User: The target is a GNAT family acetyltransferase from Gammaproteobacteria: MSQIPSVTIKPINWKETLPLRHKVLWPDKPVGFCLVDGDESAWHLGAYLDETMVGVASVFALGEQARLRKFAVDPEHQNKGIGSQMLTFIINALRQQGTVSTFWCDARESASAVYQRVGMKKYGERFFKGDIPYFKMSMSIK

The starting binder is a nanobody, numbered sequentially along its chain: QVQLQESGGGLVQPGGSLRLSCAASGTSRFSINVGWYRQAPGKERELVASIFPQDYAKYAESVEGRFTISRDNVKNTLYLQMNSLKPEDTAMYYCRDNSYGSWGQGTQVTVSS

The predicted pose of the binder on its target:
């Protein structure tokens, strides 16, 4: 508990997501590879240690479903509970607002523990993006 | 699809106040984030304010401290309280559900000097 850094989580502009999306997810591609259709209208969050952004997440809604995309924590700060803090923040905010019923994502199999820890469950069949195995993961917000 | 209807615009003197409302109708509710935009004659439509979960609000610099965005999820209504109005606030004001990309028809605000 006392060794987990406390982060400030706040909404950010879609352009502000790009440095960490690029650094963590697509370091060998141009920054433009990090764009997501619908970025201008999505809910983007940054996690900060002081003035340094150390995590990003983006939440897209269609109807009553909210999808997490491009969830990334700076490698220098991984495995310190920052991801769990961001997911918990998102889940609590969606429950409080009451406009969606389902929160879901495509999760790497190797990372499924962080999603399970916050209450998400695997759904559907295992699938692959390239050679990397994935599951859809979801939870009820109601 | 959400259907949006703005109201509350009008003519007001500098320094005055107006409260805009935007009602969502049909079977849908406002989604995760919603906002107000404005367009003055000869200018591009610009963001005025957005509101996100936990009532986190983001404002254009030109209106910060004077305008307040809020939403009522029971009434399914978005509000913009505009205080200390200036002639440069004169514009057509639109609400938008940013998750669906839906726009309202607009309500005119005119601040006469």
């Amino acid at each position: 508990m006392s060794q987990i850094p406390s982060v400030t989580i706040k909404p950010i502009n879609w352009k502000e997501t790009l440095p960490l999306r690029h650094k963590v997810l697509w370091p060998d591609k141009p920054v433009g590879f990090c764009l997501v259709d619908g970025d201008e209208s999505a809910w983007h969050l940054g996690a900060y240690l002081d003035e340094t952004m150390v995590g990003v997440a983006s939440v897209f809604a269609l109807g009553e479903q909210a999808r997490l995309r491009k969830f990334a924590v700076d490698p220098e700060h991984q495995n310190k509970g920052i991801g769990s803090q961001m997911l918990t923040f998102i889940i609590n905010a969606l429950r409080q607002q009451g406009t969606v019923s389902t929160f879901w994502c495509d999760a790497r199999e190797s990372a499924s523990a962080v999603y399970q820890r916050v209450g998400m469950k695997k759904y559907g069949e295992r699938f692959f993006k390239g050679d990397i195995p994935y599951f859809k993961m979801s939870m009820s917000i109601k | 699809q959400v259907q949006l209807q703005e109201s509350g615009g009008g003519l007001v003197q500098p320094g005055g106040s107006l409260r805009l409302s935007c009602a969502a109708s049909g079977t849908s509710r406002f989604s995760i984030n919603v906002g107000w935009y404005r367009q003055a004659p000869g200018k591009e439509r610009e963001l005025v304010a957005s509101i996100f979960p936990q009532d986190y609000a983001k404002y254009a610099e030109s209106v910060e401290g004077r305008f307040t965005i809020s939403r009522d999820n029971v009434k399914n209504t978005l509000y913009l309280q505009m205080n200390s109005l200036k002639p440069e606030d004169t514009a057509m004001y639109y609400c938008r559900d940013n998750s669906y990309g839906s726009w309202g028809q607009g309500t005119q605000v005119t601040v006469s000097s």

Reply: All structures and binding effects discussed here are computed rather than measured.

User: How would N33->S with K58->E change the binder's engagement with the target?

Reply: The pair strengthens predicted engagement and becomes the incumbent. In CDR2, K58 only grazes target I12 and N13, whereas E58 hydrogen-bonds to N13, whose amide can donate to a carboxylate. In CDR1, S33 keeps the hydrogen bond N33 makes to the target's S41 backbone, and binder F52 gains contact with target A42. The new bond plausibly helps, though neither substitution is tested alone.

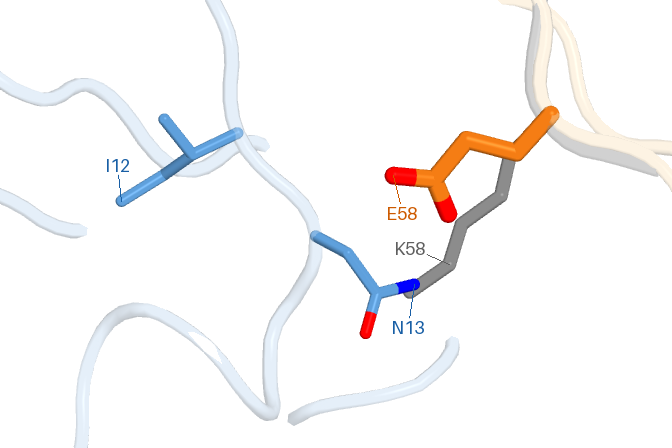
K58->E beside target I12 and N13, with the old binder laid onto the new pose, the old side chain gray, the new one orange and target residues blue. In every panel, a dashed line is a polar contact in that particular model; the text goes by what most predictions agree on, which may be fewer bonds.

User: What verdict would you give F52->Y with S99->N?

Reply: Very unfavourable; predicted binding drops sharply. In the incumbent, F52 in CDR2 lies against target S41, A42 and W43, and S99 in CDR3 against target A61. The variant has no reliable pose, so crowding by the added hydroxyl or the larger amide is only a guess.

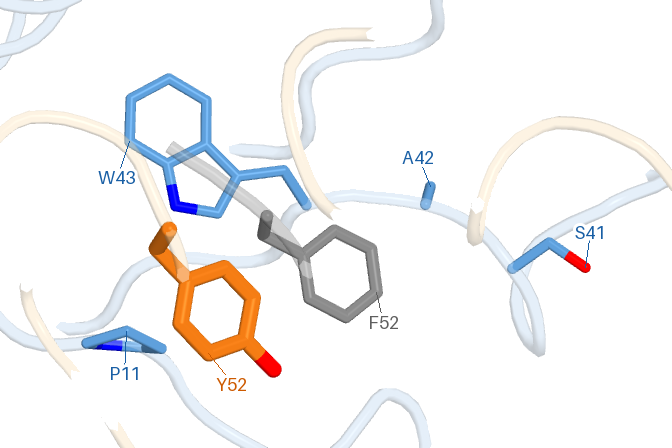
F52->Y near target P11, S41, A42 and W43.

User: Suppose S31->V, I32->Q and F52->V were introduced. What would happen to binding?

Reply: It is expected to weaken greatly. Binder S31 makes little contact, but I32 rests on target A61 and Q97 and bonds to the latter through its backbone. Glutamine makes that side chain polar, while V52 removes the ring lying against target W43. Either could cost hydrophobic contact, but no dependable complex emerges to show it.

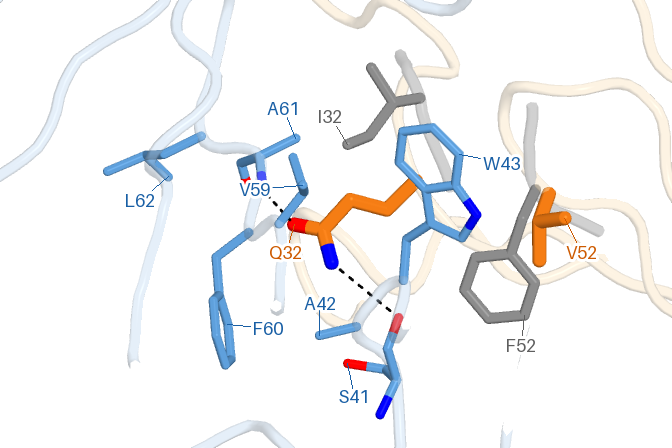
I32->Q and F52->V with target S41 to W43 and V59 to L62.

User: Is complex formation favoured or disfavoured by I32->L with E58->R?

Reply: Disfavoured, in the prediction. L32 keeps target A61 and adds W43, but loses the packing and backbone bond to Q97, which now bonds to binder S31. R58 trades the bond to target N13 for one to the I12 backbone. Contacts are mostly exchanged, so they do not clearly explain the decline.

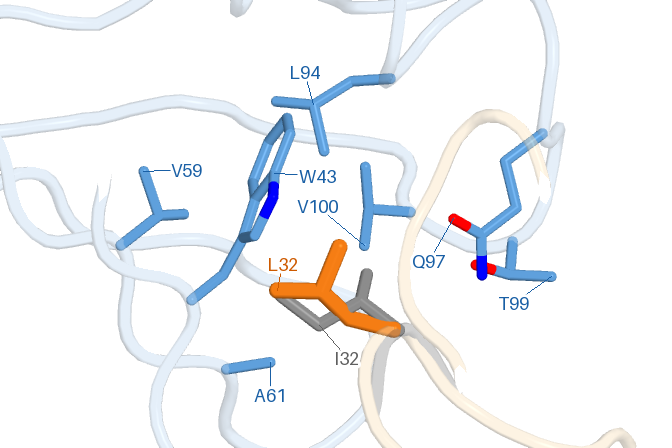
I32->L among target W43, V59, A61, L94 and Q97.

User: Does E58->S with S99->W make the binder stick better?

Reply: No, it makes modelled binding much worse, and the binder cannot be placed with confidence. The substitutions remove the carboxylate that bonds to target N13 and put a bulky indole where a small serine meets target A61. Limited room around binder position 99 is one possible cause.

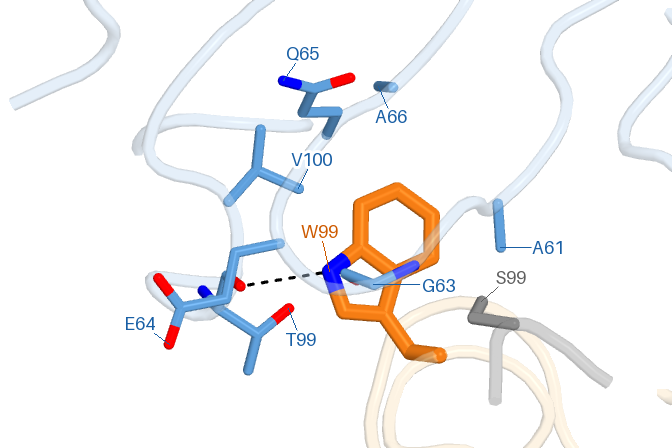
S99->W near target A61, G63, E64 and A66.

User: Do F52->L, Y56->F and N98->F together give a gain of affinity?

Reply: No, they greatly reduce predicted affinity. L52 gives up the aromatic ring against target S41 to W43, F56 drops the hydroxyl from a residue resting on target P11, and F98 puts a large nonpolar group where asparagine meets target S41. Without a trustworthy pose, the responsible change is unclear.

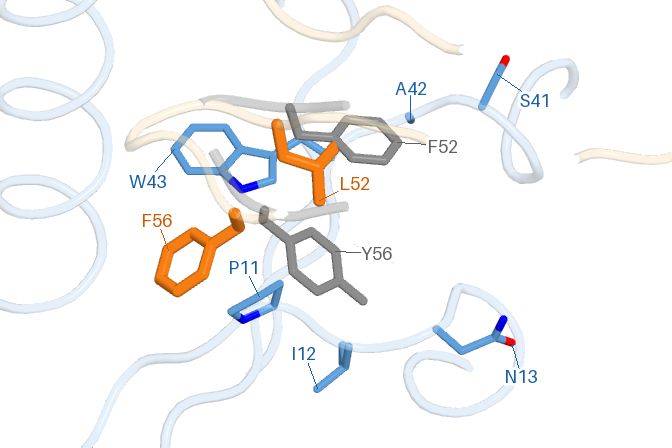
F52->L and Y56->F with target P11 to N13 and S41 to W43.

User: How would P53->L with S99->D change engagement?

Reply: It weakens computed engagement severely, leaving no convincing pose. The incumbent's P53 sits against target W43 and Q97, and leucine adds bulk there while freeing the CDR2 backbone. D99 brings a charge next to nonpolar target A61, which could be costly to bury.

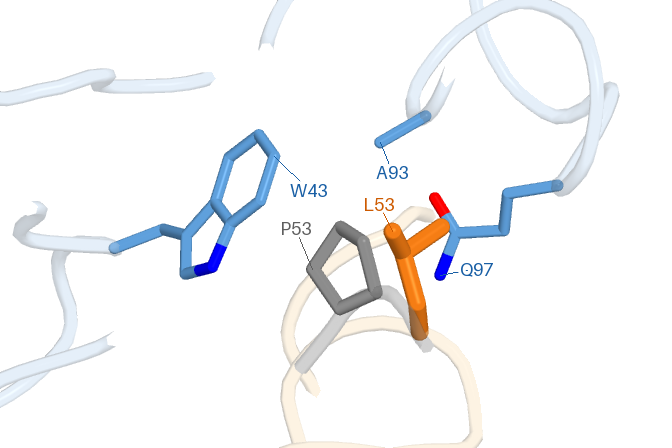
P53->L near target W43, A93 and Q97, with the variant laid onto the earlier design's pose.

User: What is your verdict on F30->I with E58->K?

Reply: Unfavourable; predicted binding goes far down. Binder position 30 only brushes target T99 with either side chain. K58 loses the bond to target N13, and two CDR1 hydrogen bonds also disappear, from R29 to the target's G98 backbone and from the I32 backbone to target Q97. Losses on both sides of the interface may explain the size of the drop.

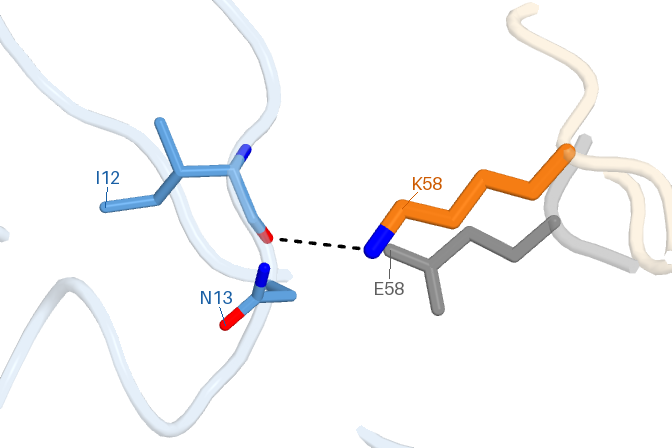
E58->K beside target I12 and N13.

User: Suppose the binder carried P53->M and Q54->L. What would happen?

Reply: Binding is predicted to improve, and this variant becomes the incumbent. M53 keeps proline's contacts with target W43 and Q97 and also reaches A93 and L94 on the helix. L54 lies against target W43 and F89, where Q54 meets F89 and A93. Nonpolar side chains plausibly suit this hydrophobic patch.

Elsewhere, binder Y56 gains target I12. Binder R29 and F30 now bond to target Q97, replacing the bonds from R29 to target G98 and from I32 to target Q97.

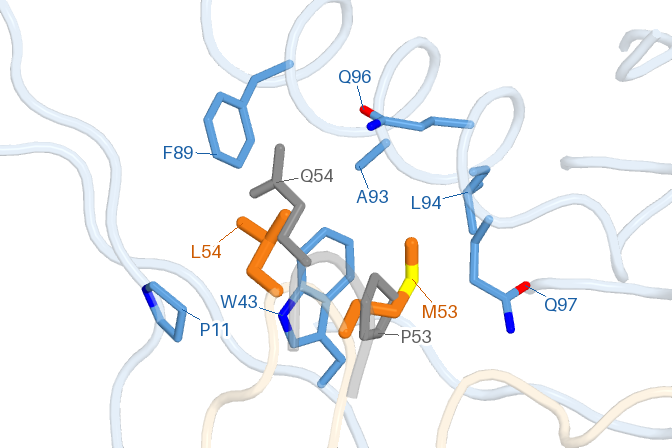
P53->M and Q54->L among target W43, F89, A93, L94 and Q97.

User: Is complex formation favoured or disfavoured by M53->P, E58->S and S99->G?

Reply: Favoured, as modelled, so all three pass into the incumbent. P53 keeps target W43 and A93 but gives up L94 and Q97, and S58 loses target N13. G99 retains serine's backbone bond to target G63 without its packing on A61. Binder I32, L47 and Y56 gain target L94, E40 and W43 respectively, while F30 loses its bond and Y56 leaves target I12. The substituted positions only lose contacts, so the gain may come from the binder settling differently.

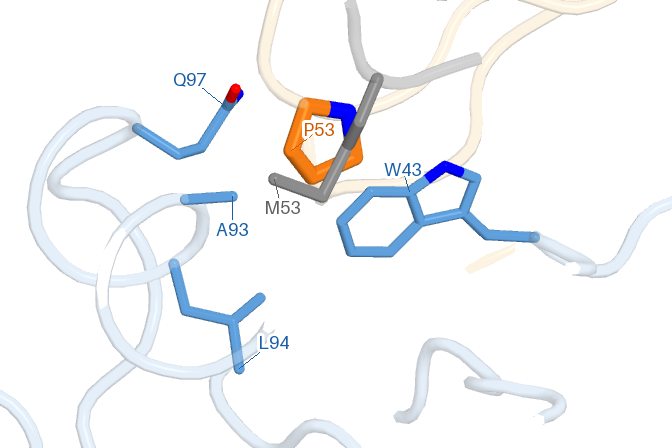
M53->P near target W43, A93, L94 and Q97.

User: Does S33->K with Y100->W make the binder stick better?

Reply: No, predicted binding is far worse. K33 bonds to the target backbone at E40 instead of S41 and lies across S41 and A42. Binder F52 loses both of those contacts, and L47 loses target E40, suggesting that the long lysine displaces its neighbours. W100 meets target G63 just as tyrosine does, though it could still contribute. New contacts with target Q96 and Q97 do not compensate.

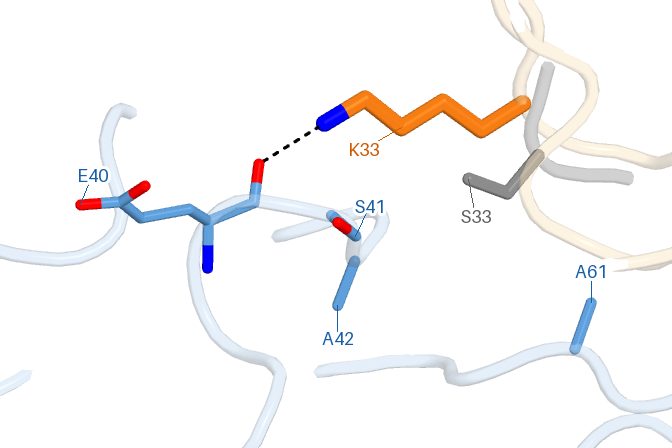
S33->K near target E40, S41, A42 and A61.

User: Is the combination of I32->E, N98->Q and Y100->N a gain in affinity?

Reply: No, computed affinity falls steeply. E32 keeps target A61, exchanges L94 for V100 and makes a backbone bond to target T99, but its charge may suit these largely nonpolar surroundings poorly. Q98 still meets target S41, whereas N100 loses tyrosine's hold on target G63. Binder S33 also loses its bond to target S41, and R29 its contact with target T99.

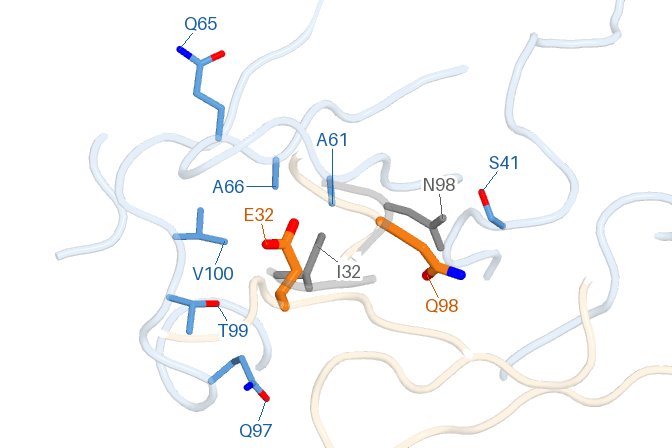
I32->E and N98->Q with target S41, A61, T99 and V100.

User: How would F30->L with S58->E change engagement?

Reply: It strengthens modelled engagement, giving a new incumbent. S58 has no lasting contact, while E58 restores the bond to target N13; L30, like F30, hardly reaches the target. Binder R29 and N73 gain bonds to target E64 and Q97 respectively, and P53 regains target Q97, although the contacts recently gained by I32, L47 and Y56 go. Glutamate is a plausible contributor, but its effect is not isolated.

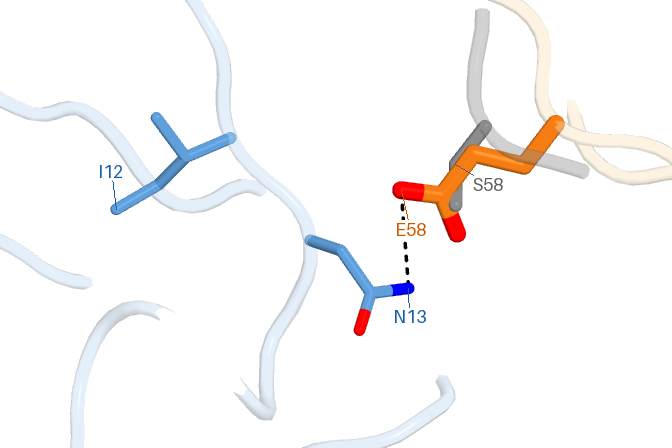
S58->E beside target I12 and N13.

User: What verdict would you give P53->W with Y100->Q?

Reply: Strongly unfavourable; predicted binding plunges, and no pose is credible. Tryptophan may be too bulky where P53 fits against target W43 and Q97, and glutamine removes the ring that covers target G63.

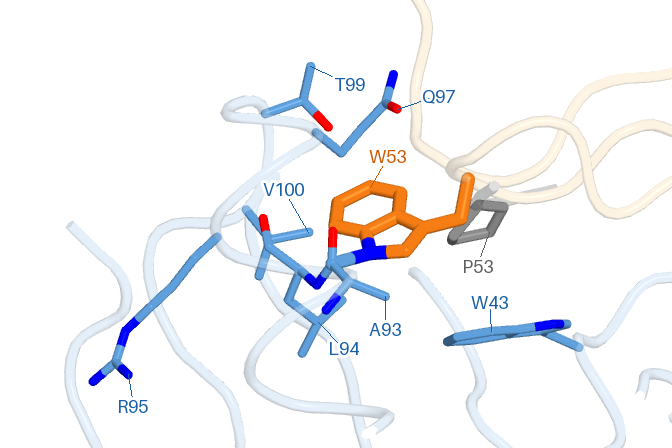
P53->W among target W43, A93, L94 and Q97.

User: Suppose P53->M and Y100->N were introduced. What would happen to binding?

Reply: It is predicted to weaken greatly. M53 adds target A93 and L94 to proline's contacts, exactly as in the earlier variant that improves, so suspicion falls on N100. It loses contact with target G63, and the backbone bonds from binder G99 to target G63 and binder R29 to target E64 vanish too. Tyrosine may steady the binder against this loop, since a flat ring can lie close to glycine.

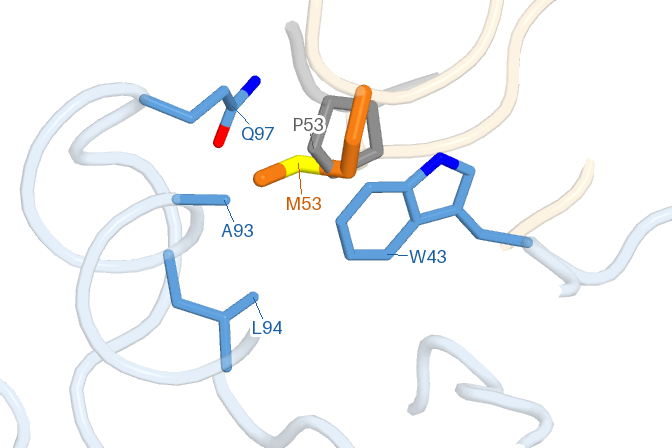
P53->M near target W43, A93, L94 and Q97.

User: Which design is best overall, and what does this target want from a binder?

Reply: The best carries F30->L, N33->S, Q54->L, K58->E and S99->G. It is predicted to bind far better than the start, with a confidently modelled interface: QVQLQESGGGLVQPGGSLRLSCAASGTSRLSISVGWYRQAPGKERELVASIFPLDYAEYAESVEGRFTISRDNVKNTLYLQMNSLKPEDTAMYYCRDNGYGSWGQGTQVTVSS

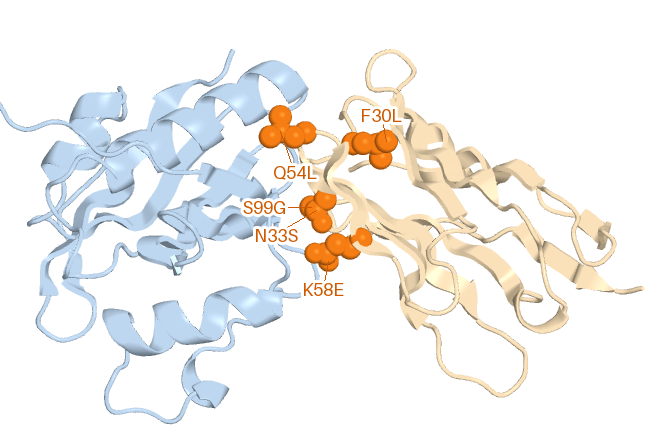
The final complex, with the target pale blue, the binder pale orange and side chains that differ from the start as orange spheres.

The predictions favour a hydrophobic CDR2, with F52, P53 and L54 around target W43 and the helix bearing F89 and A93; methionine also appears to fit at 53. Beside them, binder Y56 covers target P11 and I12, and nonpolar I32 meets target V59 and A61.

At the edges, they favour a small hydrogen-bonding residue at binder 33 for the target's S41 backbone, where binder N98 also packs, and glutamate at 58 for target N13, although serine is tolerated. In CDR3, G99 and Y100 suit the target loop at G63.

Variants fare worse in the predictions when they replace binder I32, F52 or Y100, enlarge position 99 beyond serine, or put a positive charge at 33 or 58. Each of these changes comes with other substitutions, so the case for avoiding it remains an inference.